# Editing a nanobody against Gin

The nanobody in this study covered a loop-rich surface of Gin, an inhibitor of sigma-G from Bacillales. The site combined a short acidic stretch with a more hydrophobic patch built around a leucine and a tryptophan.

Target sequence: MVFCPFCEQGVVCKAKVKRLNKVIFICDECDTVWRTPEINDKVDCEPFDIYMEKYGIRGLWSELEDINRNW

Starting nanobody: QVQLVESGGGLVQAGGSLRLSCAVSGRTEDVRVNGWFRQAPGKEREFVAGINTISGRTYVADSAKGRFTISRDNAKNSVYLQMDSLKPEDTALYYCAARLQGRFEGYYDPGEYNYWGQGTQVTVSS

Backbone model:
């Protein structure tokens, strides 16, 4: 398990955005998204809704598949 | 497009227990947080308890900690608030609420919730 360095409460999940076929890493508590497996609070992270808005998609967890907490 | 219906309120003596239920329907797969709030006459609506539908983590206000327990039945799309050791100051209208999405902060804040039930009255007599 990888604990979220931002909120210190959630678990960072590996998941795929269905409509984009893109893999992301996302905290199950605060919705912070990393685009790579290097999880820290300084590199390539942003809120899920901001990430998804770039593609015209709402930041809803129902848009994700293959959610895995043990990656 | 989420609907919430509370039930289980009533009159109870101090030290007693009640279990509130909230039936959640509609686009339930989009609900991120279910919360319970309460409002006594002349006071602002305040957070009581919440549950993250993805992680299952629960949050309970300090005033209710150790006395109230929130839970969720995913198969039934129902949210529960078990209230034990009730006090007269717990008297309030209790609301079930649903938040579709959001960043970490704000689960305590009624303004961050998208959908609300009509409320169920809890009255605790001394």
């Amino acid at each position: 398990m990888v604990f979220c360095p931002f909120c210190e409460q959630g678990v960072v999940c590996k998941a795929k955005v269905k409509r984009l076929n893109k893999v992301i890493f996302i905290c199950d508590e605060c919705d912070t998204v990393w685009r790579t497996p290097e999880i820290n609070d300084k590199v390539d992270c942003e809120p899920f809704d901001i990430y998804m808005e770039k593609y015209g998609i709402r930041g809803l967890w129902s848009e994700l598949e293959d959610i895995n907490r043990n990656w | 497009q989420v609907q919430l219906v509370e039930s289980g309120g009533g009159l109870v003596q101090a030290g007693g227990s009640l279990r509130l239920s909230c039936a959640v329907s509609g686009r339930t797969e989009d609900v991120r947080v279910n919360g319970w709030f309460r409002q006594a006459p002349g006071k602002e609506r305040e957070f009581v308890a919440g549950i993250n539908t993805i992680s299952g983590r629960t949050y309970v206000a300090d005033s209710a900690k150790g006395r109230f327990t929130i839970s969720r039945d995913n198969a039934k799309n129902s949210v529960y608030l078990q209230m034990d050791s009730l006090k007269p100051e717990d008297t309030a209208l209790y609301y079930c609420a649903a938040r579709l999405q959001g960043r970490f902060e704000g689960y305590y804040d009624p303004g961050e919730y998208n959908y609300w039930g009509q409320g169920t009255q809890v009255t605790v007599s001394s």

Numbering runs sequentially along each chain, without an antibody scheme, and residues belong to the binder unless marked as Gin's. At the start, Arg32 in CDR1 formed a salt bridge with Gin Asp31, while Asn52, Arg57 and Tyr59 in CDR2 converged on Gin Glu29. Asp30 and Ile54 lay against Gin Leu60 and Trp61, respectively. All structures and binding effects here were computed, and none was tested experimentally.

1. The binder bearing Asp30Gly was predicted to engage Gin about as tightly as the template, meaning the best design so far. Removing this CDR1 side chain cost a hydrogen bond to Gin Ser62 and most of the packing on Gin Leu60, suggesting that these contacts were dispensable here. The starting design remained the template.

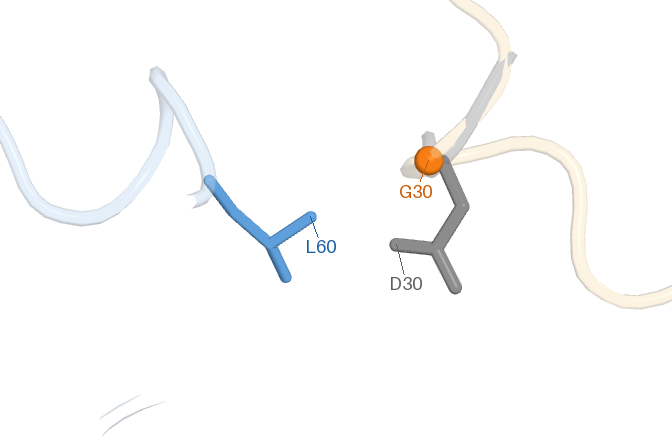
Asp30Gly beside Gin Leu60, with the old side chain in gray, the new one in orange and target residues in blue. Each close-up shows one of several predicted models, with close polar atoms joined by dashes; the text counts only contacts that most of the models share.

2. Following Arg32Lys/Phe104Trp/Gly106Glu/Asp109Ser, predicted affinity increased. Lys32 preserved arginine's salt bridge to Gin Asp31 and its hydrogen bond to the backbone of Gin Asp28. In CDR3, position 104 exchanged packing on Gin Gln9 and Cys30 for a hydrogen bond to the backbone of Gin Glu29, while positions 106 and 109 made no lasting contact. No single edit could be credited, and all four entered the template.

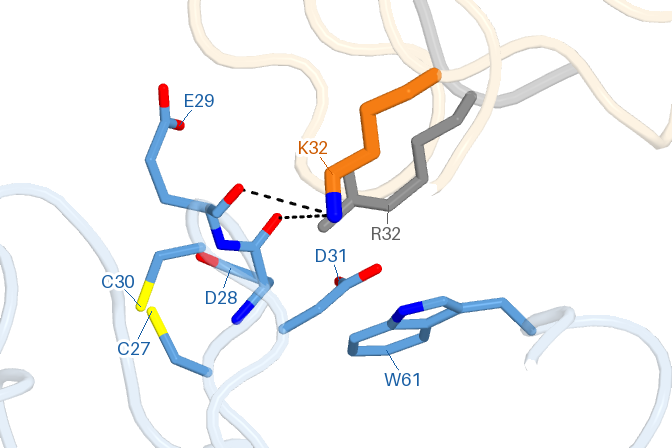
Arg32Lys with Gin Asp28, Glu29, Asp31 and Trp61.

3. For Asn52Lys/Tyr59Lys/Gln101Lys, the computed binding outlook was strongly negative. Asn52 and Tyr59 had both hydrogen-bonded to Gin Glu29, and Gln101 had rested on Gin Leu60 and Trp61. The variant could not be placed reliably, so its contacts were unknown. Extra positive charge was apparently no substitute for well-fitted polar groups, even near an acidic surface.

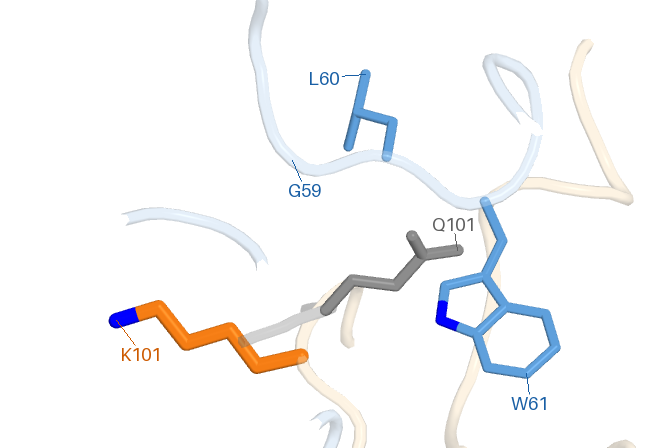
Gln101Lys with Gin Gly59, Leu60 and Trp61.

4. In the Arg27Trp/Arg57His/Gly102Lys variant, the binder's modeled hold on Gin was weaker. Arg57's salt bridges to Gin Asp28 and Glu29 gave way to a histidine hydrogen bond to the latter, and position 102 lost its backbone hydrogen bond to Gin Asp31. These losses may have outweighed any relief from removing Arg27's charge near Gin Arg58.

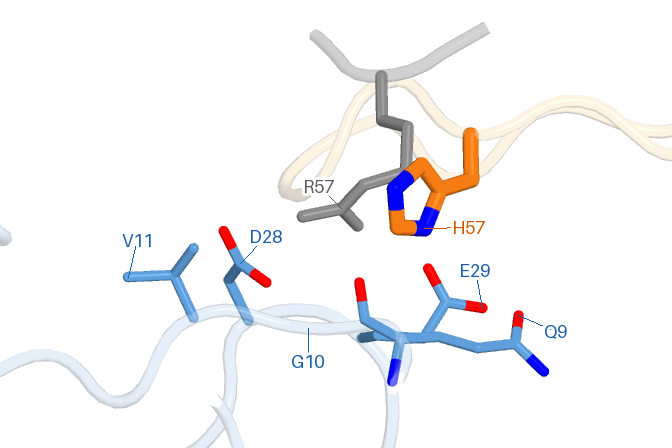
Arg57His with Gin Gln9, Asp28 and Glu29.

5. With Lys32Arg/Trp104Phe/Glu106Arg/Pro110Ala, the complex was expected to be less stable. Arg32 made the same contacts as lysine, and positions 106 and 110 stayed off the interface. Phe104, however, only grazed Gin, and the hydrogen bonds from positions 102 and 104 disappeared, suggesting a less well-seated CDR3.

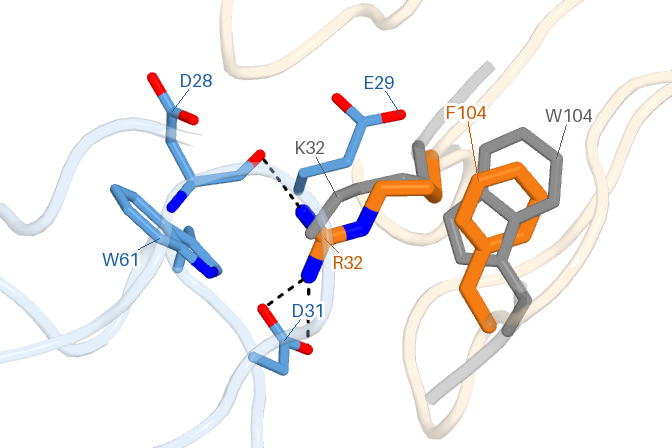
Lys32Arg and Trp104Phe with Gin Asp28, Glu29, Asp31 and Trp61.

6. The binder bearing Gly102Ile/Glu105Gly/Asn114Asp was predicted to engage Gin more tightly than the template did. Ile102 packed against Gin Cys30 and Asp31 in place of glycine's backbone hydrogen bond. Gly105 brushed Gin Cys30, and position 114 made no steady contact. Removing a negative charge at 105 or freeing the loop there may have helped, but the edits were not separated. All three were carried forward.

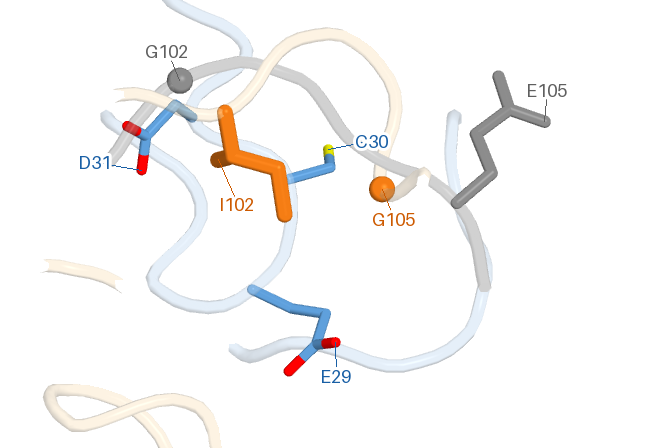
Gly102Ile and Glu105Gly with Gin Glu29, Cys30 and Asp31.

7. After Lys32Arg/Gln101Leu/Trp104Tyr, computed affinity decreased. Arg32 added contact with Gin Trp61, and Leu101 settled against Gin Asp49 and Gly59, which glutamine had only skimmed. Trp104 had by now moved onto Gin Phe6 and Pro47, whereas tyrosine found no steady partner. The loss of the broad indole ring plausibly outweighed the gains.

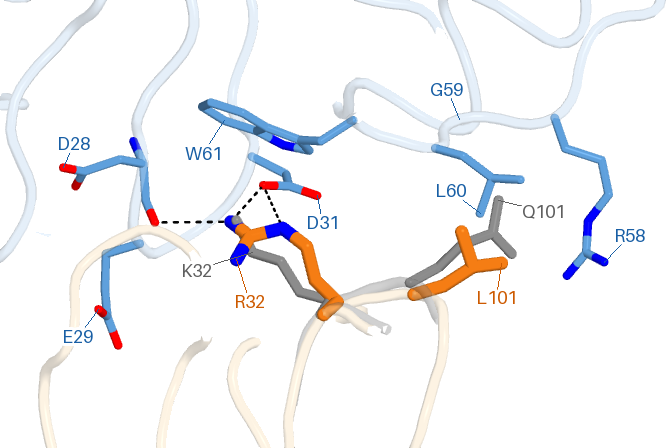
Lys32Arg and Gln101Leu with Gin Asp28, Asp31, Gly59 and Trp61.

8. The predicted binding outlook for Val33Ile/Tyr108Pro/Pro110Ala was positive. None of these positions contacted Gin consistently before or after, so any explanation must be indirect, perhaps a change in CDR3 shape from relocating a proline. Elsewhere, Gln101 gained a hydrogen bond to Gin Arg58 and Trp104 reached Gin Thr32, although Arg103 lost a salt bridge to Gin Asp49. This variant became the template.

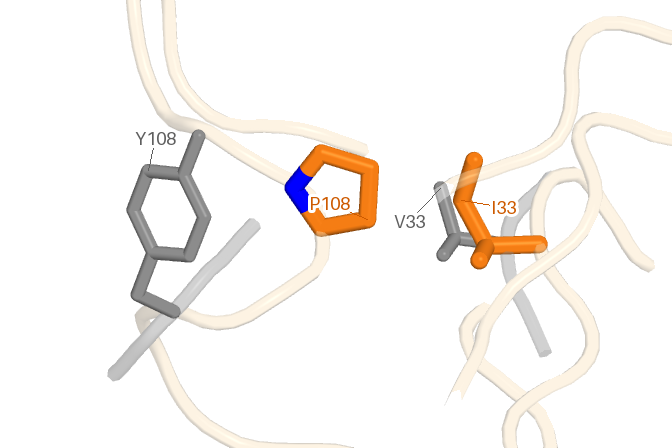
Val33Ile and Tyr108Pro, with no Gin residue near enough to be drawn.

9. In the Ile54Arg/Leu100Phe/Ile102Leu variant, the modeled hold was much weaker. Arg54 kept isoleucine's contacts with Gin Trp61 and Arg69, and Phe100 lay more fully on Gin Leu60. Leu102 lost the packing on Gin Cys30 and Asp31, and Gln101 came away from Gin Gly59. These modest changes did not explain so large a drop.

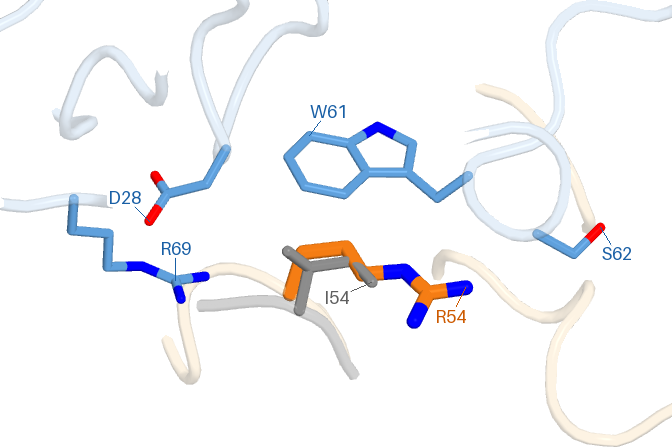
Ile54Arg with Gin Asp28, Trp61, Ser62 and Arg69.

10. Once the binder acquired Lys32Arg/Ile102Gly/Trp104Phe, the complex was predicted to be far less stable. Arg32 retained the salt bridge to Gin Asp31, and Gly102 traded side-chain packing for a backbone hydrogen bond to that residue. Trp104 had nestled among Gin Phe6, Thr32, Cys45, Glu46 and Pro47, hydrogen-bonding to the threonine. Phenylalanine, smaller and without a ring NH, sat instead on Gin Cys7, Gln9 and Cys30, a move that may have contributed to the loss.

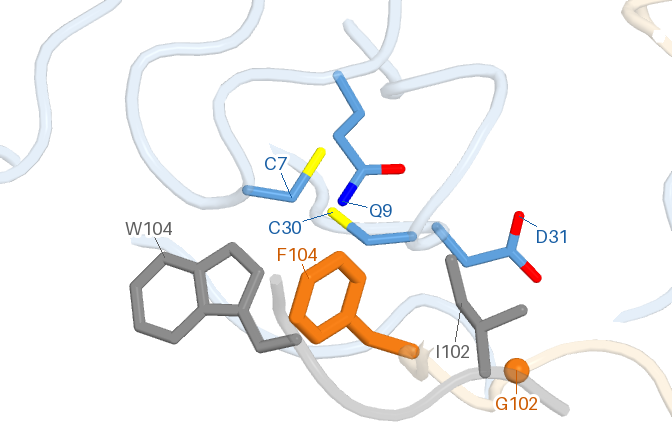
Trp104Phe and Ile102Gly with Gin Cys7, Gln9, Cys30 and Asp31.

11. The binder bearing Asp30Asn/Arg57Gly/Leu100Val was expected to engage Gin far less tightly. In the template, Asp30 had hydrogen-bonded to Gin Ser62 and Arg57 to Gin Gln9, while Leu100 hardly met the target. No trustworthy arrangement emerged for the variant. Since position 30 had earlier tolerated glycine, losing Arg57 was a reasonable but unproven suspect.

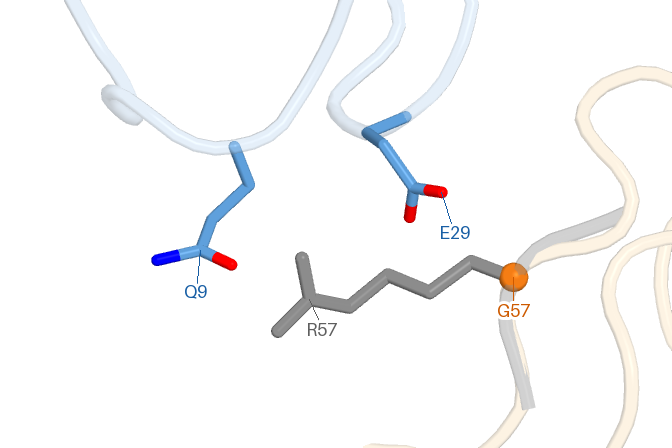
Arg57Gly overlaid on the template's pose, with Gin Gln9 and Glu29.

12. Following Glu29Arg/Asp30Glu/Ile102Val, predicted affinity fell sharply. The binder's own Glu29 had rested on Gin Ser62, whereas arginine there came close to Gin Lys18, a potentially repulsive pairing. Glu30 stayed on Gin Leu60 but lacked the hydrogen bond to Gin Ser62. Val102 preserved isoleucine's contacts, which pointed tentatively to the CDR1 edits.

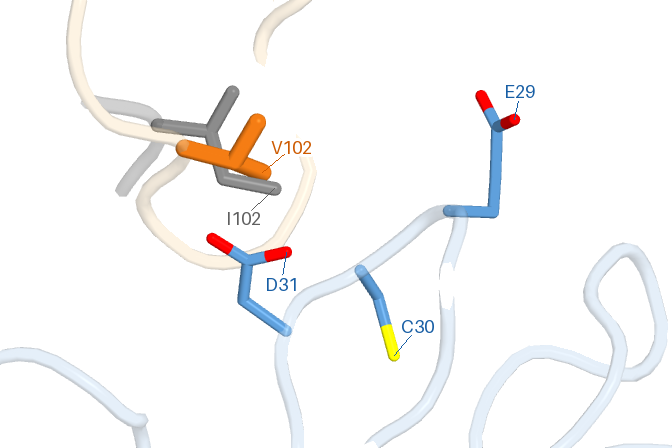
Ile102Val with Gin Glu29, Cys30 and Asp31.

13. For Lys32Arg/Trp104Phe/Gly105Glu/Ala110Pro, the modeled binding outlook was strongly negative. Arg32 kept lysine's polar contacts and also touched Gin Trp61, while positions 105 and 110 remained clear of the target. Phe104 retained none of tryptophan's contacts, and Gln101 lost its packing on Gin Gly59 and Leu60. Once more, a poorly anchored CDR3 seemed a likely cause.

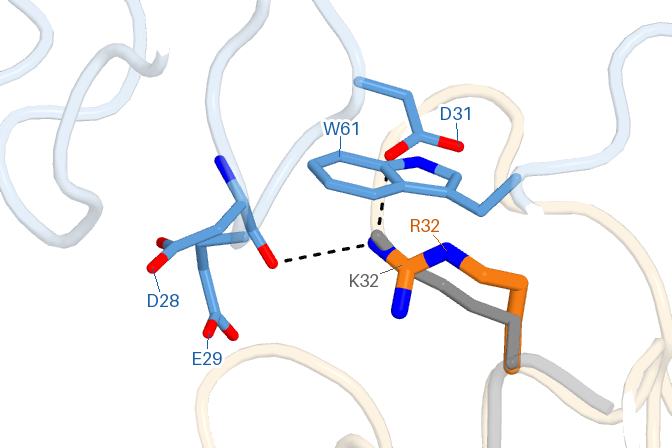
Lys32Arg with Gin Asp28, Glu29, Asp31 and Trp61.

14. In the Ser55Asn/Tyr59Trp/Trp104Met variant, the computed hold on Gin was much weaker. Asn55 added a hydrogen bond to Gin Asp28, but Trp59 lost the one tyrosine had made to Gin Glu29. Flexible Met104 failed to occupy tryptophan's site, and the binder shifted on the target. Disturbing CDR2 and CDR3 together may have cost more than the new bond could repay.

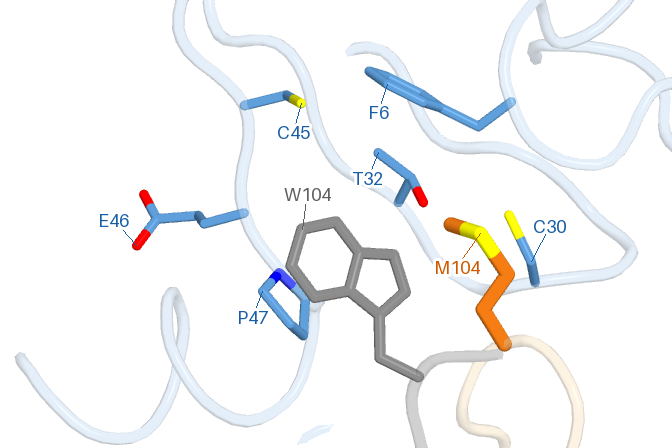
Trp104Met with Gin Phe6, Thr32, Cys45, Glu46 and Pro47.

15. With Asp30Asn/Ser55Leu/Arg57Lys/Leu100Arg, the complex was predicted to be far less stable. Its geometry was too uncertain to assign contacts. Leucine's side chain could not have reproduced Ser55's hydrogen bond to Gin Glu29, and Lys57 might have missed arginine's bond to Gin Gln9. Arg100 also put a positive charge where leucine had skirted Gin Arg58.

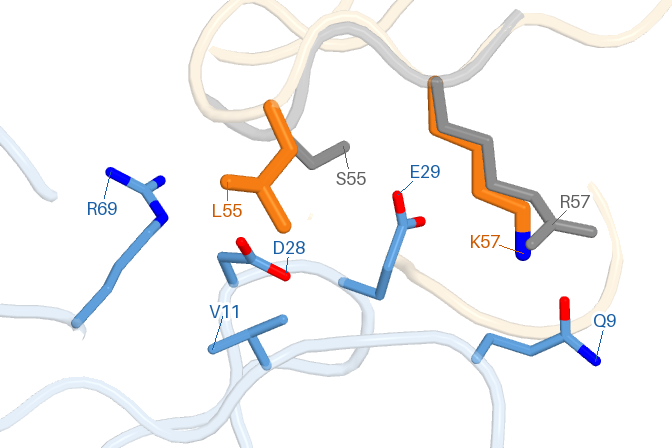
Ser55Leu and Arg57Lys overlaid on the template's pose, with Gin Gln9, Asp28 and Glu29.

16. The binder bearing Lys32Leu/Ile102Tyr/Trp104Tyr was modeled as engaging Gin far less tightly. It too lacked a dependable placement. Leucine removed the charge that had paired with Gin Asp31, while tyrosines replaced both the isoleucine on Gin Cys30 and the tryptophan on Gin Phe6 and Pro47. Any of these changes could have contributed.

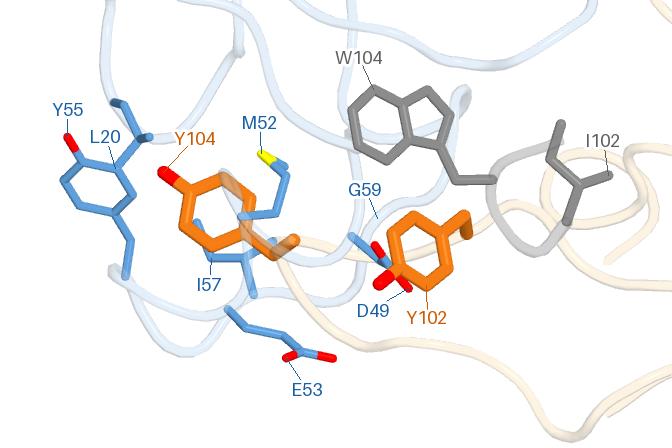
Trp104Tyr and Ile102Tyr overlaid on the template's pose, with Gin Leu20, Asp49, Met52 and Tyr55.

17. After Ile102Gly alone, predicted affinity increased. Glycine gave up the packing on Gin Cys30 and Asp31, but its backbone hydrogen-bonded to Gin Asp31 and to the backbones of Gin Phe48 and Asp49. Having no side chain probably let the loop approach more closely. This suggested that variant 6 had gained through its other edits, and that variant 10 had suffered from those at 32 or 104. The edit was kept.

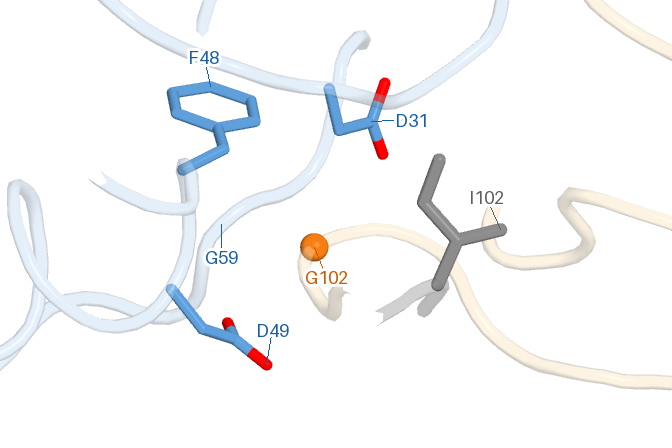
Ile102Gly with Gin Asp31, Phe48, Asp49 and Gly59.

Variant 17 was the best design overall and was predicted to bind far better than the start. It carried Arg32Lys/Val33Ile/Phe104Trp/Glu105Gly/Gly106Glu/Tyr108Pro/Asp109Ser/Pro110Ala/Asn114Asp.

Final nanobody: QVQLVESGGGLVQAGGSLRLSCAVSGRTEDVKINGWFRQAPGKEREFVAGINTISGRTYVADSAKGRFTISRDNAKNSVYLQMDSLKPEDTALYYCAARLQGRWGEYPSAGEYDYWGQGTQVTVSS

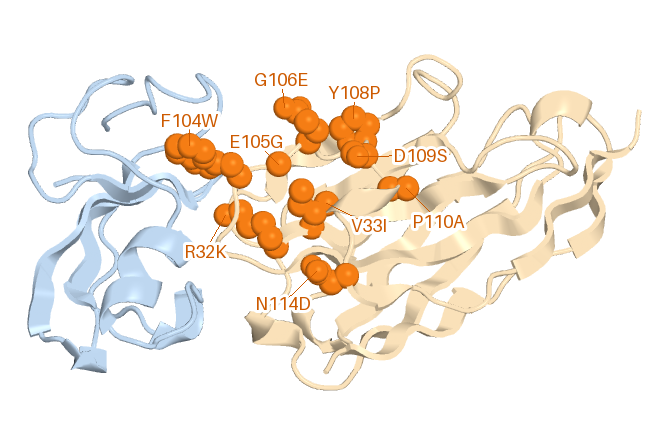
The final complex, with Gin in pale blue, the binder in pale orange and side chains that differ from the start as orange spheres.

The predictions favored a binder that met Gin's acidic stretch with well-placed polar groups: lysine at 32 for Gin Asp31, and Asn52, Ser55, Arg57 and Tyr59 around Gin Glu29. Ile54 and Gln101 covered Gin Trp61. In CDR3, they favored glycine at 102 for backbone hydrogen bonds, and tryptophan at 104 to span Gin Phe6, Glu46 and Pro47 while bonding to Gin Thr32. Of these preferences, only Gly102 was isolated by a single edit.

The combinations that the predictions disfavored suggested what to avoid: smaller side chains at 104, replacing the CDR2 hydrogen-bond donors (even with lysine), and new positive charges near Gin Lys18 or Arg58.